Fitting a nanobody to a LexA DNA-binding domain

This site mixes hydrophobic side chains with charged groups and exposed backbone, spread over helices and loops. Burying the hydrophobic parts pays, but polar groups that lose their water need new partners. The target is a LexA DNA binding domain-containing protein from Eubacteriales, possibly just one domain of it. All structures and binding effects here are computed predictions, not experimental measurements.

Target sequence: MQKHPPRNHEKRIQIMEYMLNFATEQGRQPSVREIGIAAGLQSTSTTAGYLKRMVNEGLLAKSEKAKRSYFVTGYAAEMLRGKAS

Starting nanobody: QVQLVESGGGLVQAGGSLRLSCAASGSTFSNNNMGWYRQAPGKQRDFLAVILRGGTTYYADSVKGRFTISRDNAKNTAYLQMNSLKVEDTAVYYCAAHVVTGNERTYWGQGTQVTVSS

Predicted structure:
Amino acid sequence: MQKHPPRNHEKRIQIMEYMLNFATEQGRQPSVREIGIAAGLQSTSTTAGYLKRMVNEGLLAKSEKAKRSYFVTGYAAEMLRGKAS
Amino acid sequence: QVQLVESGGGLVQAGGSLRLSCAASGSTFSNNNMGWYRQAPGKQRDFLAVILRGGTTYYADSVKGRFTISRDNAKNTAYLQMNSLKVEDTAVYYCAAHVVTGNERTYWGQGTQVTVSS
Repeated sequence: MQKHPPRNHEKRIQIMEYMLNFATEQGRQPSVREIGIAAGLQSTSTTAGYLKRMVNEGLLAKSEKAKRSYFVTGYAAEMLRGKAS
Repeated sequence: QVQLVESGGGLVQAGGSLRLSCAASGSTFSNNNMGWYRQAPGKQRDFLAVILRGGTTYYADSVKGRFTISRDNAKNTAYLQMNSLKVEDTAVYYCAAHVVTGNERTYWGQGTQVTVSS
């Protein structure tokens, strides 16, 4: 019996938590490929699609200094940690 | 610029309910993610809930199942329905507008007091 895939809401949280932890531990933002592997996504194209939608939703922003570099927005980080900014 | 006005705060008995409203003006409301936060005396401001411009919601674990955020784009208003209130929910509640077009920016209301008595 096949289980349903994770809902988009849960995947978005997984991605943001990964990105925040990665940035803390590595001192840089993760690449699209690193995000895709961590989130169990099948291709960098699929991963880029998720990230673009999350930018449009305001959960992520694109870095103006580094191409294809994304980061969790300040309010979204606070949303995950339960803190106000 | 965005102006936010909270209303609906007050005194309520534990176990009761309140509905907060946040009327927004100054920018296109439908482009904003709307959030609710609170701050008790001597504590940092806490995130409670956000509703994205597409309608998706996220909640802090402490209020999930008790609080419901919603929005009405025609009225430029966000709401926070608070049920099963506890004394520890006593705080100043703030509405926030998170502008997602262009540079990221957050606008805050002045807050409304919610006091939950036992």

Numbering is sequential along each chain, not an antibody scheme. At the start, the binder's CDR2 covers the target's H9, I13, L59 and M79 and hydrogen-bonds to its N56. CDR1 bonds to target E57 and Y75, CDR3 meets target G58 and T73 through Y75, and framework F47 rests on target E78, M79 and G82. Every edit is on the binder, and the starting design is the current lead until something outranks it.

Trial 1, L52V+R53N, ranks worse. In CDR2, L52 lies against target E57 and L59, while R53 hydrogen-bonds to target N56. Both replacements are shorter and may not reach, but the variant cannot be placed reliably enough to check.

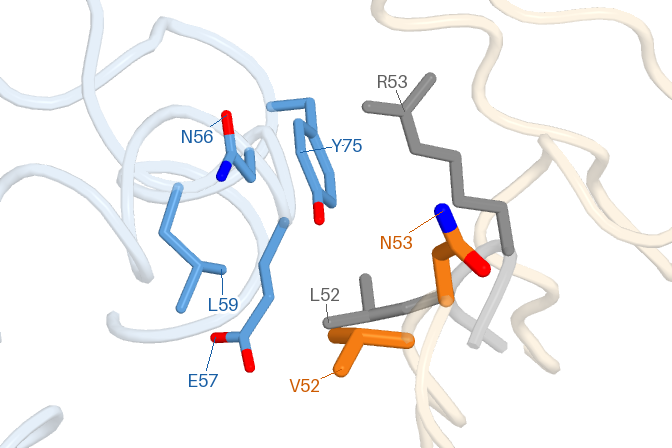
L52V+R53N near target N56, E57 and L59, with old side chains gray, new ones orange and target residues blue. Here and below, any dashes link polar atoms that lie close in one sampled model; a bond that most other predictions lack is treated as absent in the text.

Trial 2, T56S+Y58D, is predicted to be damaging and leaves the binding mode uncertain. Binder T56 only grazes target H9, whereas binder Y58 covers target H9, I13, L59 and M79. Putting a carboxylate against that largely hydrophobic patch is the likelier problem.

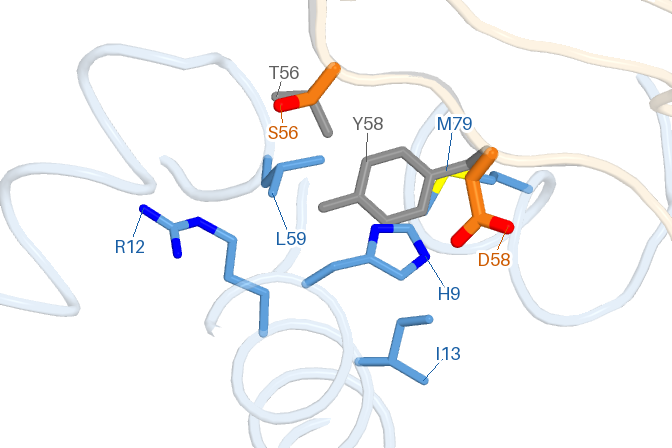
T56S+Y58D laid onto the earlier pose, near target H9, I13, L59 and M79.

With N33S+V50G+L52T in trial 3, predicted affinity falls. N33 in CDR1 hydrogen-bonds to the target's E57 backbone and Y75, V50 brushes target Y75 and M79, and L52 supplies hydrophobic contact. Shrinking them together may hollow out the interface, though no dependable structure emerges to single out a cause.

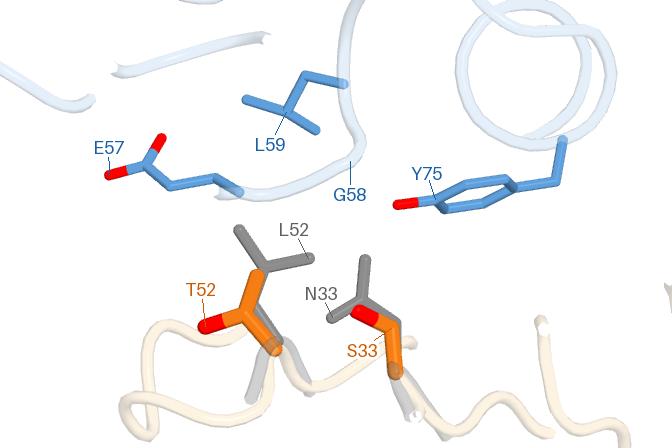
N33S and L52T laid onto the earlier pose, beside target E57, L59 and Y75.

In trial 4, L52P+R53L+T56I, the modelled interface deteriorates and the pose becomes unclear. Proline constrains CDR2 where leucine met target E57 and L59, and L53 has no side-chain donor for target N56. Either could mask whatever binder I56 does.

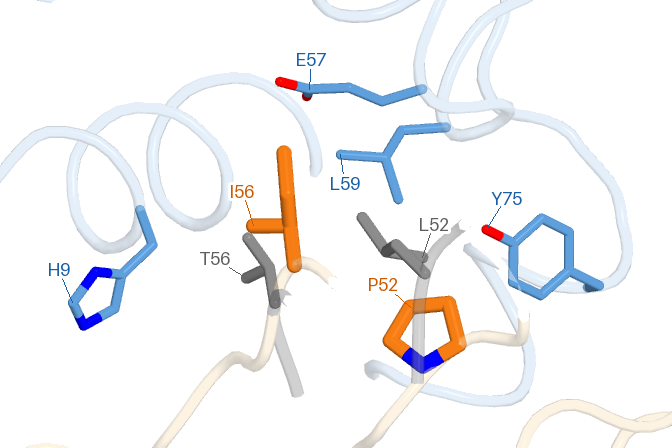
L52P and T56I near target H9, E57 and L59.

Trial 5, Y59I+V100T, ranks better. Binder Y59 has no consistent contact, and its replacement just reaches target K83. In CDR3, T100 keeps valine's branched shape and its contact with target G58 while adding a hydroxyl. Nearby, binder E104 gains a hydrogen bond to the target's Y75 backbone, so the loop may sit better. Neither edit is tested alone, and both enter the current lead.

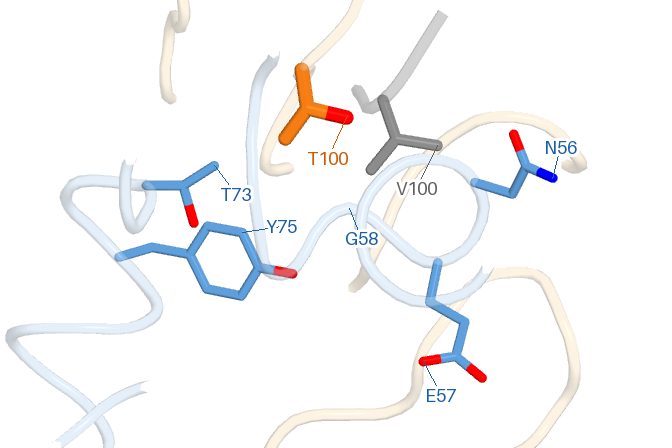
V100T with target G58, T73 and Y75.

For T100S in trial 6, the modelled interaction gets weaker, with no trustworthy pose. Serine keeps the hydroxyl but drops a methyl. Since valine and threonine both sit against target G58, branched bulk probably matters for filling the space beside that glycine.

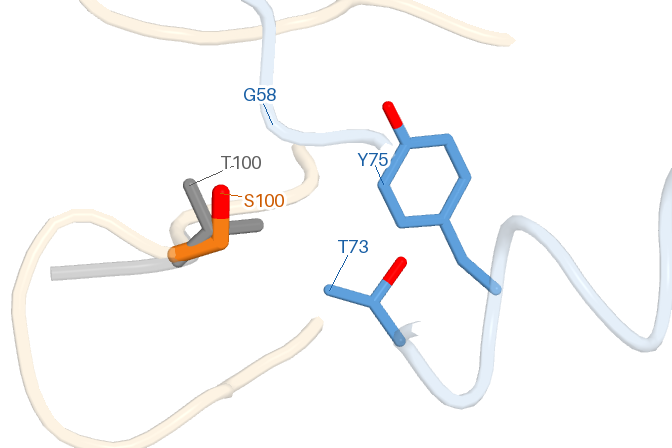
T100S with target G58, T73 and Y75.

Trial 7, R53K+T57S, ranks worse. Lysine keeps the hydrogen bond to the target's N56 backbone, but binder S57 gives up threonine's light touch on target H9. Binder A60 picks up target G82, while binder Y58 loses target L59 and E104 loses the Y75 backbone bond. Even conservative swaps seem able to loosen contacts elsewhere.

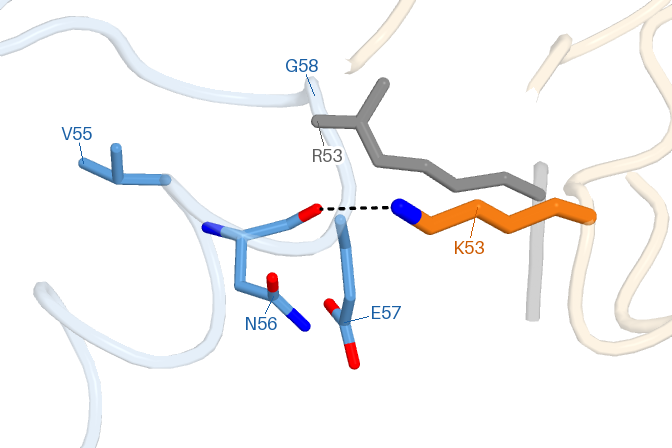
R53K beside target V55, N56 and E57.

Predicted affinity falls sharply with L52T+H98M+E104R in trial 8, and no convincing complex forms in the model. Besides shortening L52, this removes the H98 ring from target Y75 and reverses the charge at binder 104. Glutamate can accept hydrogen bonds from the target's G74 and Y75 backbone, which arginine's side chain cannot, so that edit is a strong suspect.

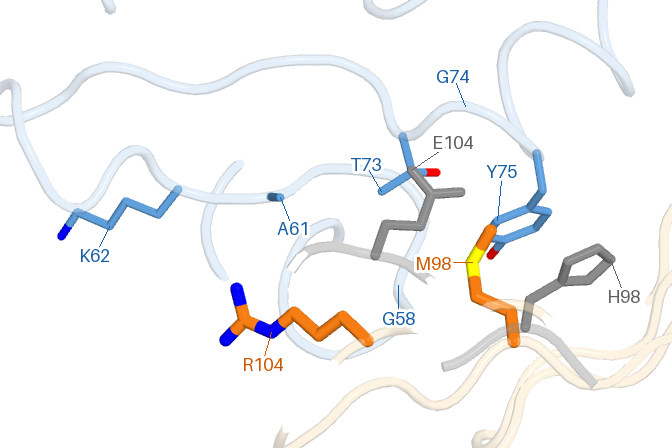
H98M and E104R laid onto the earlier pose, near target T73, G74 and Y75.

Trial 9, R53P alone, ranks far worse and has no settled pose. Proline cannot donate arginine's hydrogen bond to the target's N56 backbone, and it may also distort CDR2.

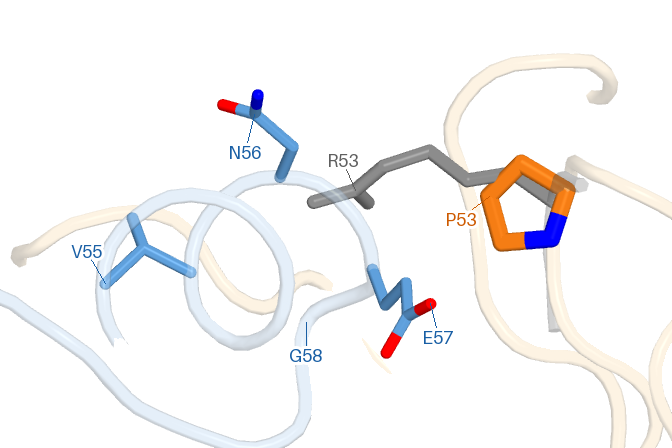
R53P laid onto the earlier pose, beside target V55, N56 and E57.

Trial 10, R53Y+T100P, is predicted to be severely damaging. A rigid aromatic replaces the flexible donor facing target N56, and proline constrains CDR3 beside target G58. With the placement unresolved, these effects cannot be separated.

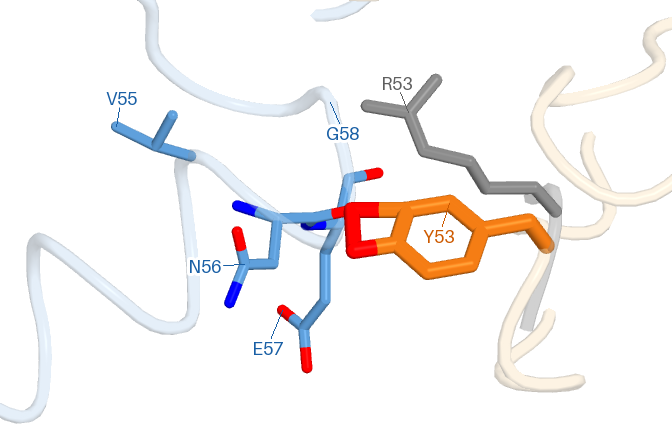
R53Y beside target V55, N56 and E57.

With R53K+E104Y in trial 11, the modelled interface deteriorates badly and loses its defined pose. Lysine held the target N56 bond earlier, so suspicion falls more on tyrosine, a bulky substitute for the carboxylate facing the target's G74 and Y75 backbone.

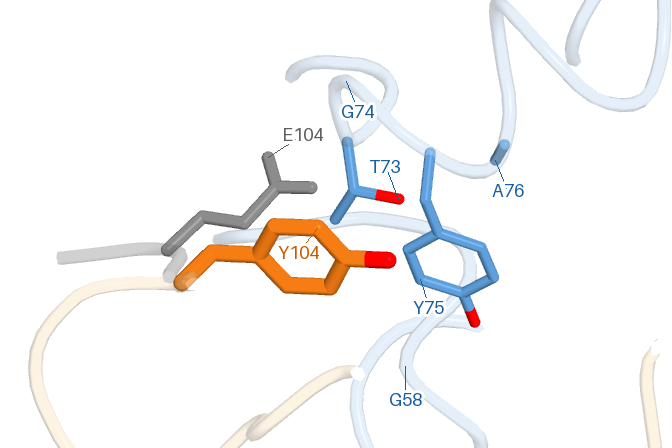
E104Y laid onto the earlier pose, near target T73, G74 and Y75.

Y58N, in trial 12, ranks much worse, and the model cannot dock it with confidence. Asparagine is small and polar, so it probably cannot cover target I13, L59 and M79 as the ring does. This lone edit supports the reading of trial 2.

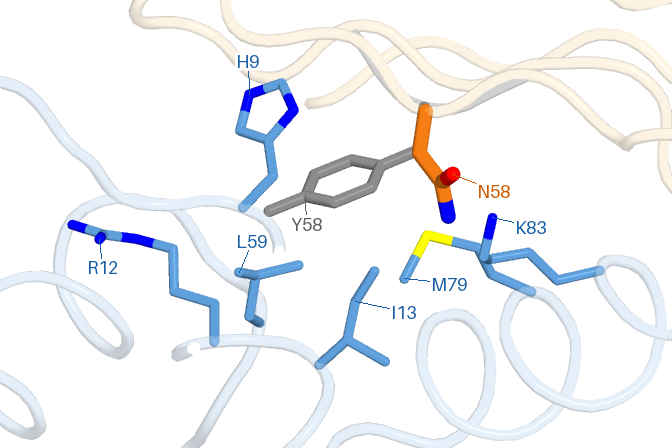
Y58N laid onto the earlier pose, facing target H9, I13, L59 and M79.

Trial 13 combines Y58N+E104I, and predicted affinity falls steeply, again without a reliable structure. Isoleucine cannot hydrogen-bond to the target's G74 and Y75 backbone through its side chain. However, Y58N already does comparable damage alone, so little is learned about binder 104.

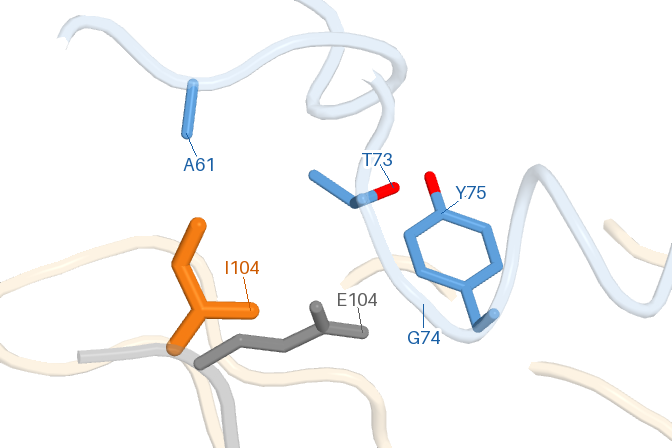
E104I laid onto the earlier pose, near target T73, G74 and Y75.

Under T56E+T100G in trial 14, the modelled interaction gets far weaker and the arrangement is indeterminate. Binder T56, by now resting on target H9, becomes an acid not far from target E57. Glycine removes the whole side chain facing target G58, which plausibly compounds the loss seen with serine.

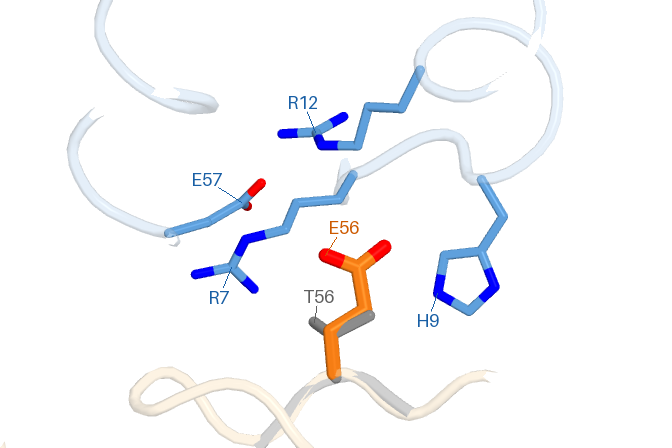
T56E laid onto the earlier pose, among target H9, R12 and E57.

Trial 15, N33R, is predicted to be very damaging. Asparagine bridges the target's E57 backbone and Y75 at short range. Arginine has donors to spare but is probably too long for that gap, although there is no credible pose to confirm it.

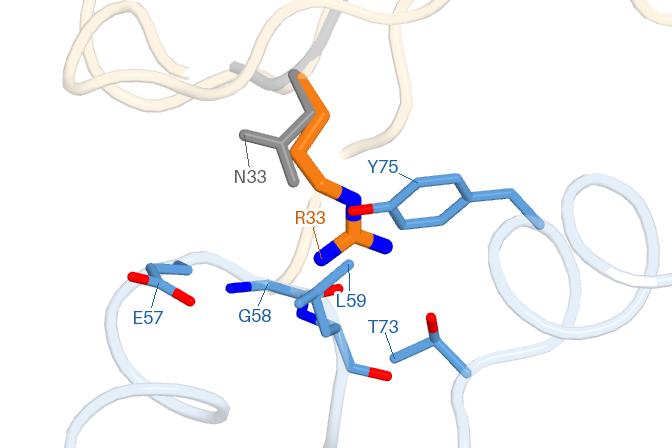
N33R laid onto the earlier pose, near target E57 and Y75.

With Y58F in trial 16, the modelled interface improves. Phenylalanine keeps the contacts with target H9, I13, L59 and M79 and adds target S85. Only a hydroxyl is removed, suggesting that the ring does the work and the hydroxyl costs more to bury than it returns. Y58F joins the current lead.

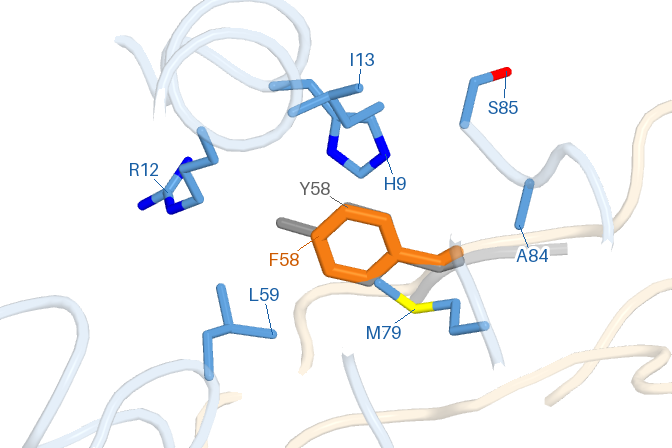
Y58F against target H9, I13, L59, M79 and S85.

Trial 17 tries R53P on this new background, and it ranks worse. The bond to target N56 disappears and the binder shifts. Its F47 gains target G82 and K83, and its T56 gains target H9. Lost are binder R45's salt bridge to target E78, L52's contact with target L59, and binder T57's backbone bond to target H9. R53 thus appears to help hold the whole binder in register.

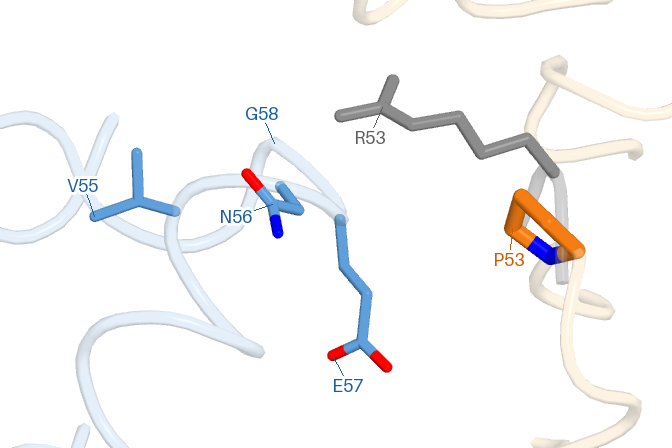
R53P beside target V55, N56 and E57.

Trial 18, N33S+T56L+N103T, is predicted to be advantageous. S33 preserves the bonds to the target's E57 backbone and Y75 and also nestles against that ring. Binder L56 lies against target H9 and R12, where threonine only skimmed H9 and E57. In CDR3, T103 lightly meets target E64, where asparagine had no lasting contact. Binder V50 also gains target Y75, T100 gains target T73, and R53 bonds to the target's V55 backbone. The fit looks closer, but no single edit can be credited. All are carried forward, and the result suggests that N33S was not the main problem in trial 3.

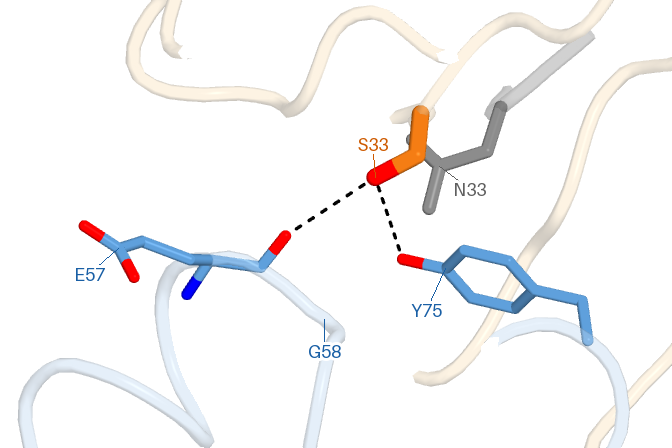
N33S with target E57, G58 and Y75.

Trial 19, V50W+T57K, ranks far worse and yields no firm pose. V50 already sits against target Y75, so tryptophan probably overcrowds it. Binder T57 bonds to target H9 through its backbone, which lysine could in principle retain.

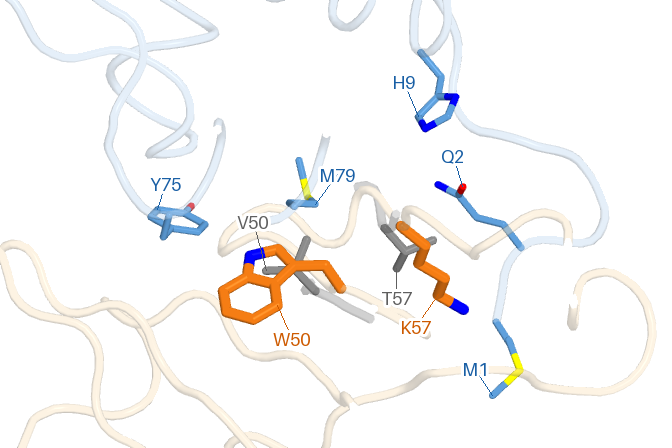
V50W+T57K near target H9, Y75 and M79.

The best design overall comes from trial 18. It carries N33S+T56L+Y58F+Y59I+V100T+N103T, ranks far better than the start and has a confidently predicted interface.

Final sequence: QVQLVESGGGLVQAGGSLRLSCAASGSTFSNNSMGWYRQAPGKQRDFLAVILRGGLTFIADSVKGRFTISRDNAKNTAYLQMNSLKVEDTAVYYCAAHVTTGTERTYWGQGTQVTVSS

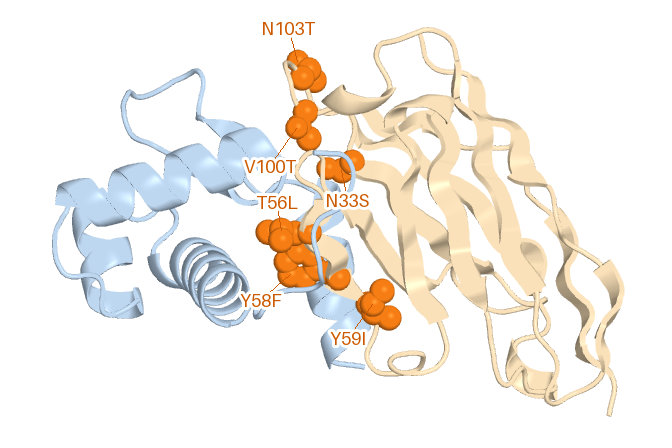
The final complex, with the target pale blue, the binder pale orange and side chains that differ from the start as orange spheres.

For this target, the predictions favor hydrophobic cover combined with well-placed backbone hydrogen bonds. Binder 58 wants an aromatic ring, preferably phenylalanine, over target H9, I13, L59 and M79, and the best design flanks it with leucines at binder 52 and 56. Around target Y75, the favored binder residues are a small hydrogen-bonding side chain at 33, valine at 50, histidine at 98 and a branched threonine at 100. Binder 53 is best left as arginine, reaching the target's V55 and N56 backbone, and binder 104 as glutamate, facing the target's G74 and Y75 backbone.

The clearest things to avoid in the binder are a small polar residue at 58, proline at 53, arginine at 33 and shrinking 100. Shortening 52, enlarging 50 and replacing E104 also look unfavorable, but those changes are only tested alongside other edits.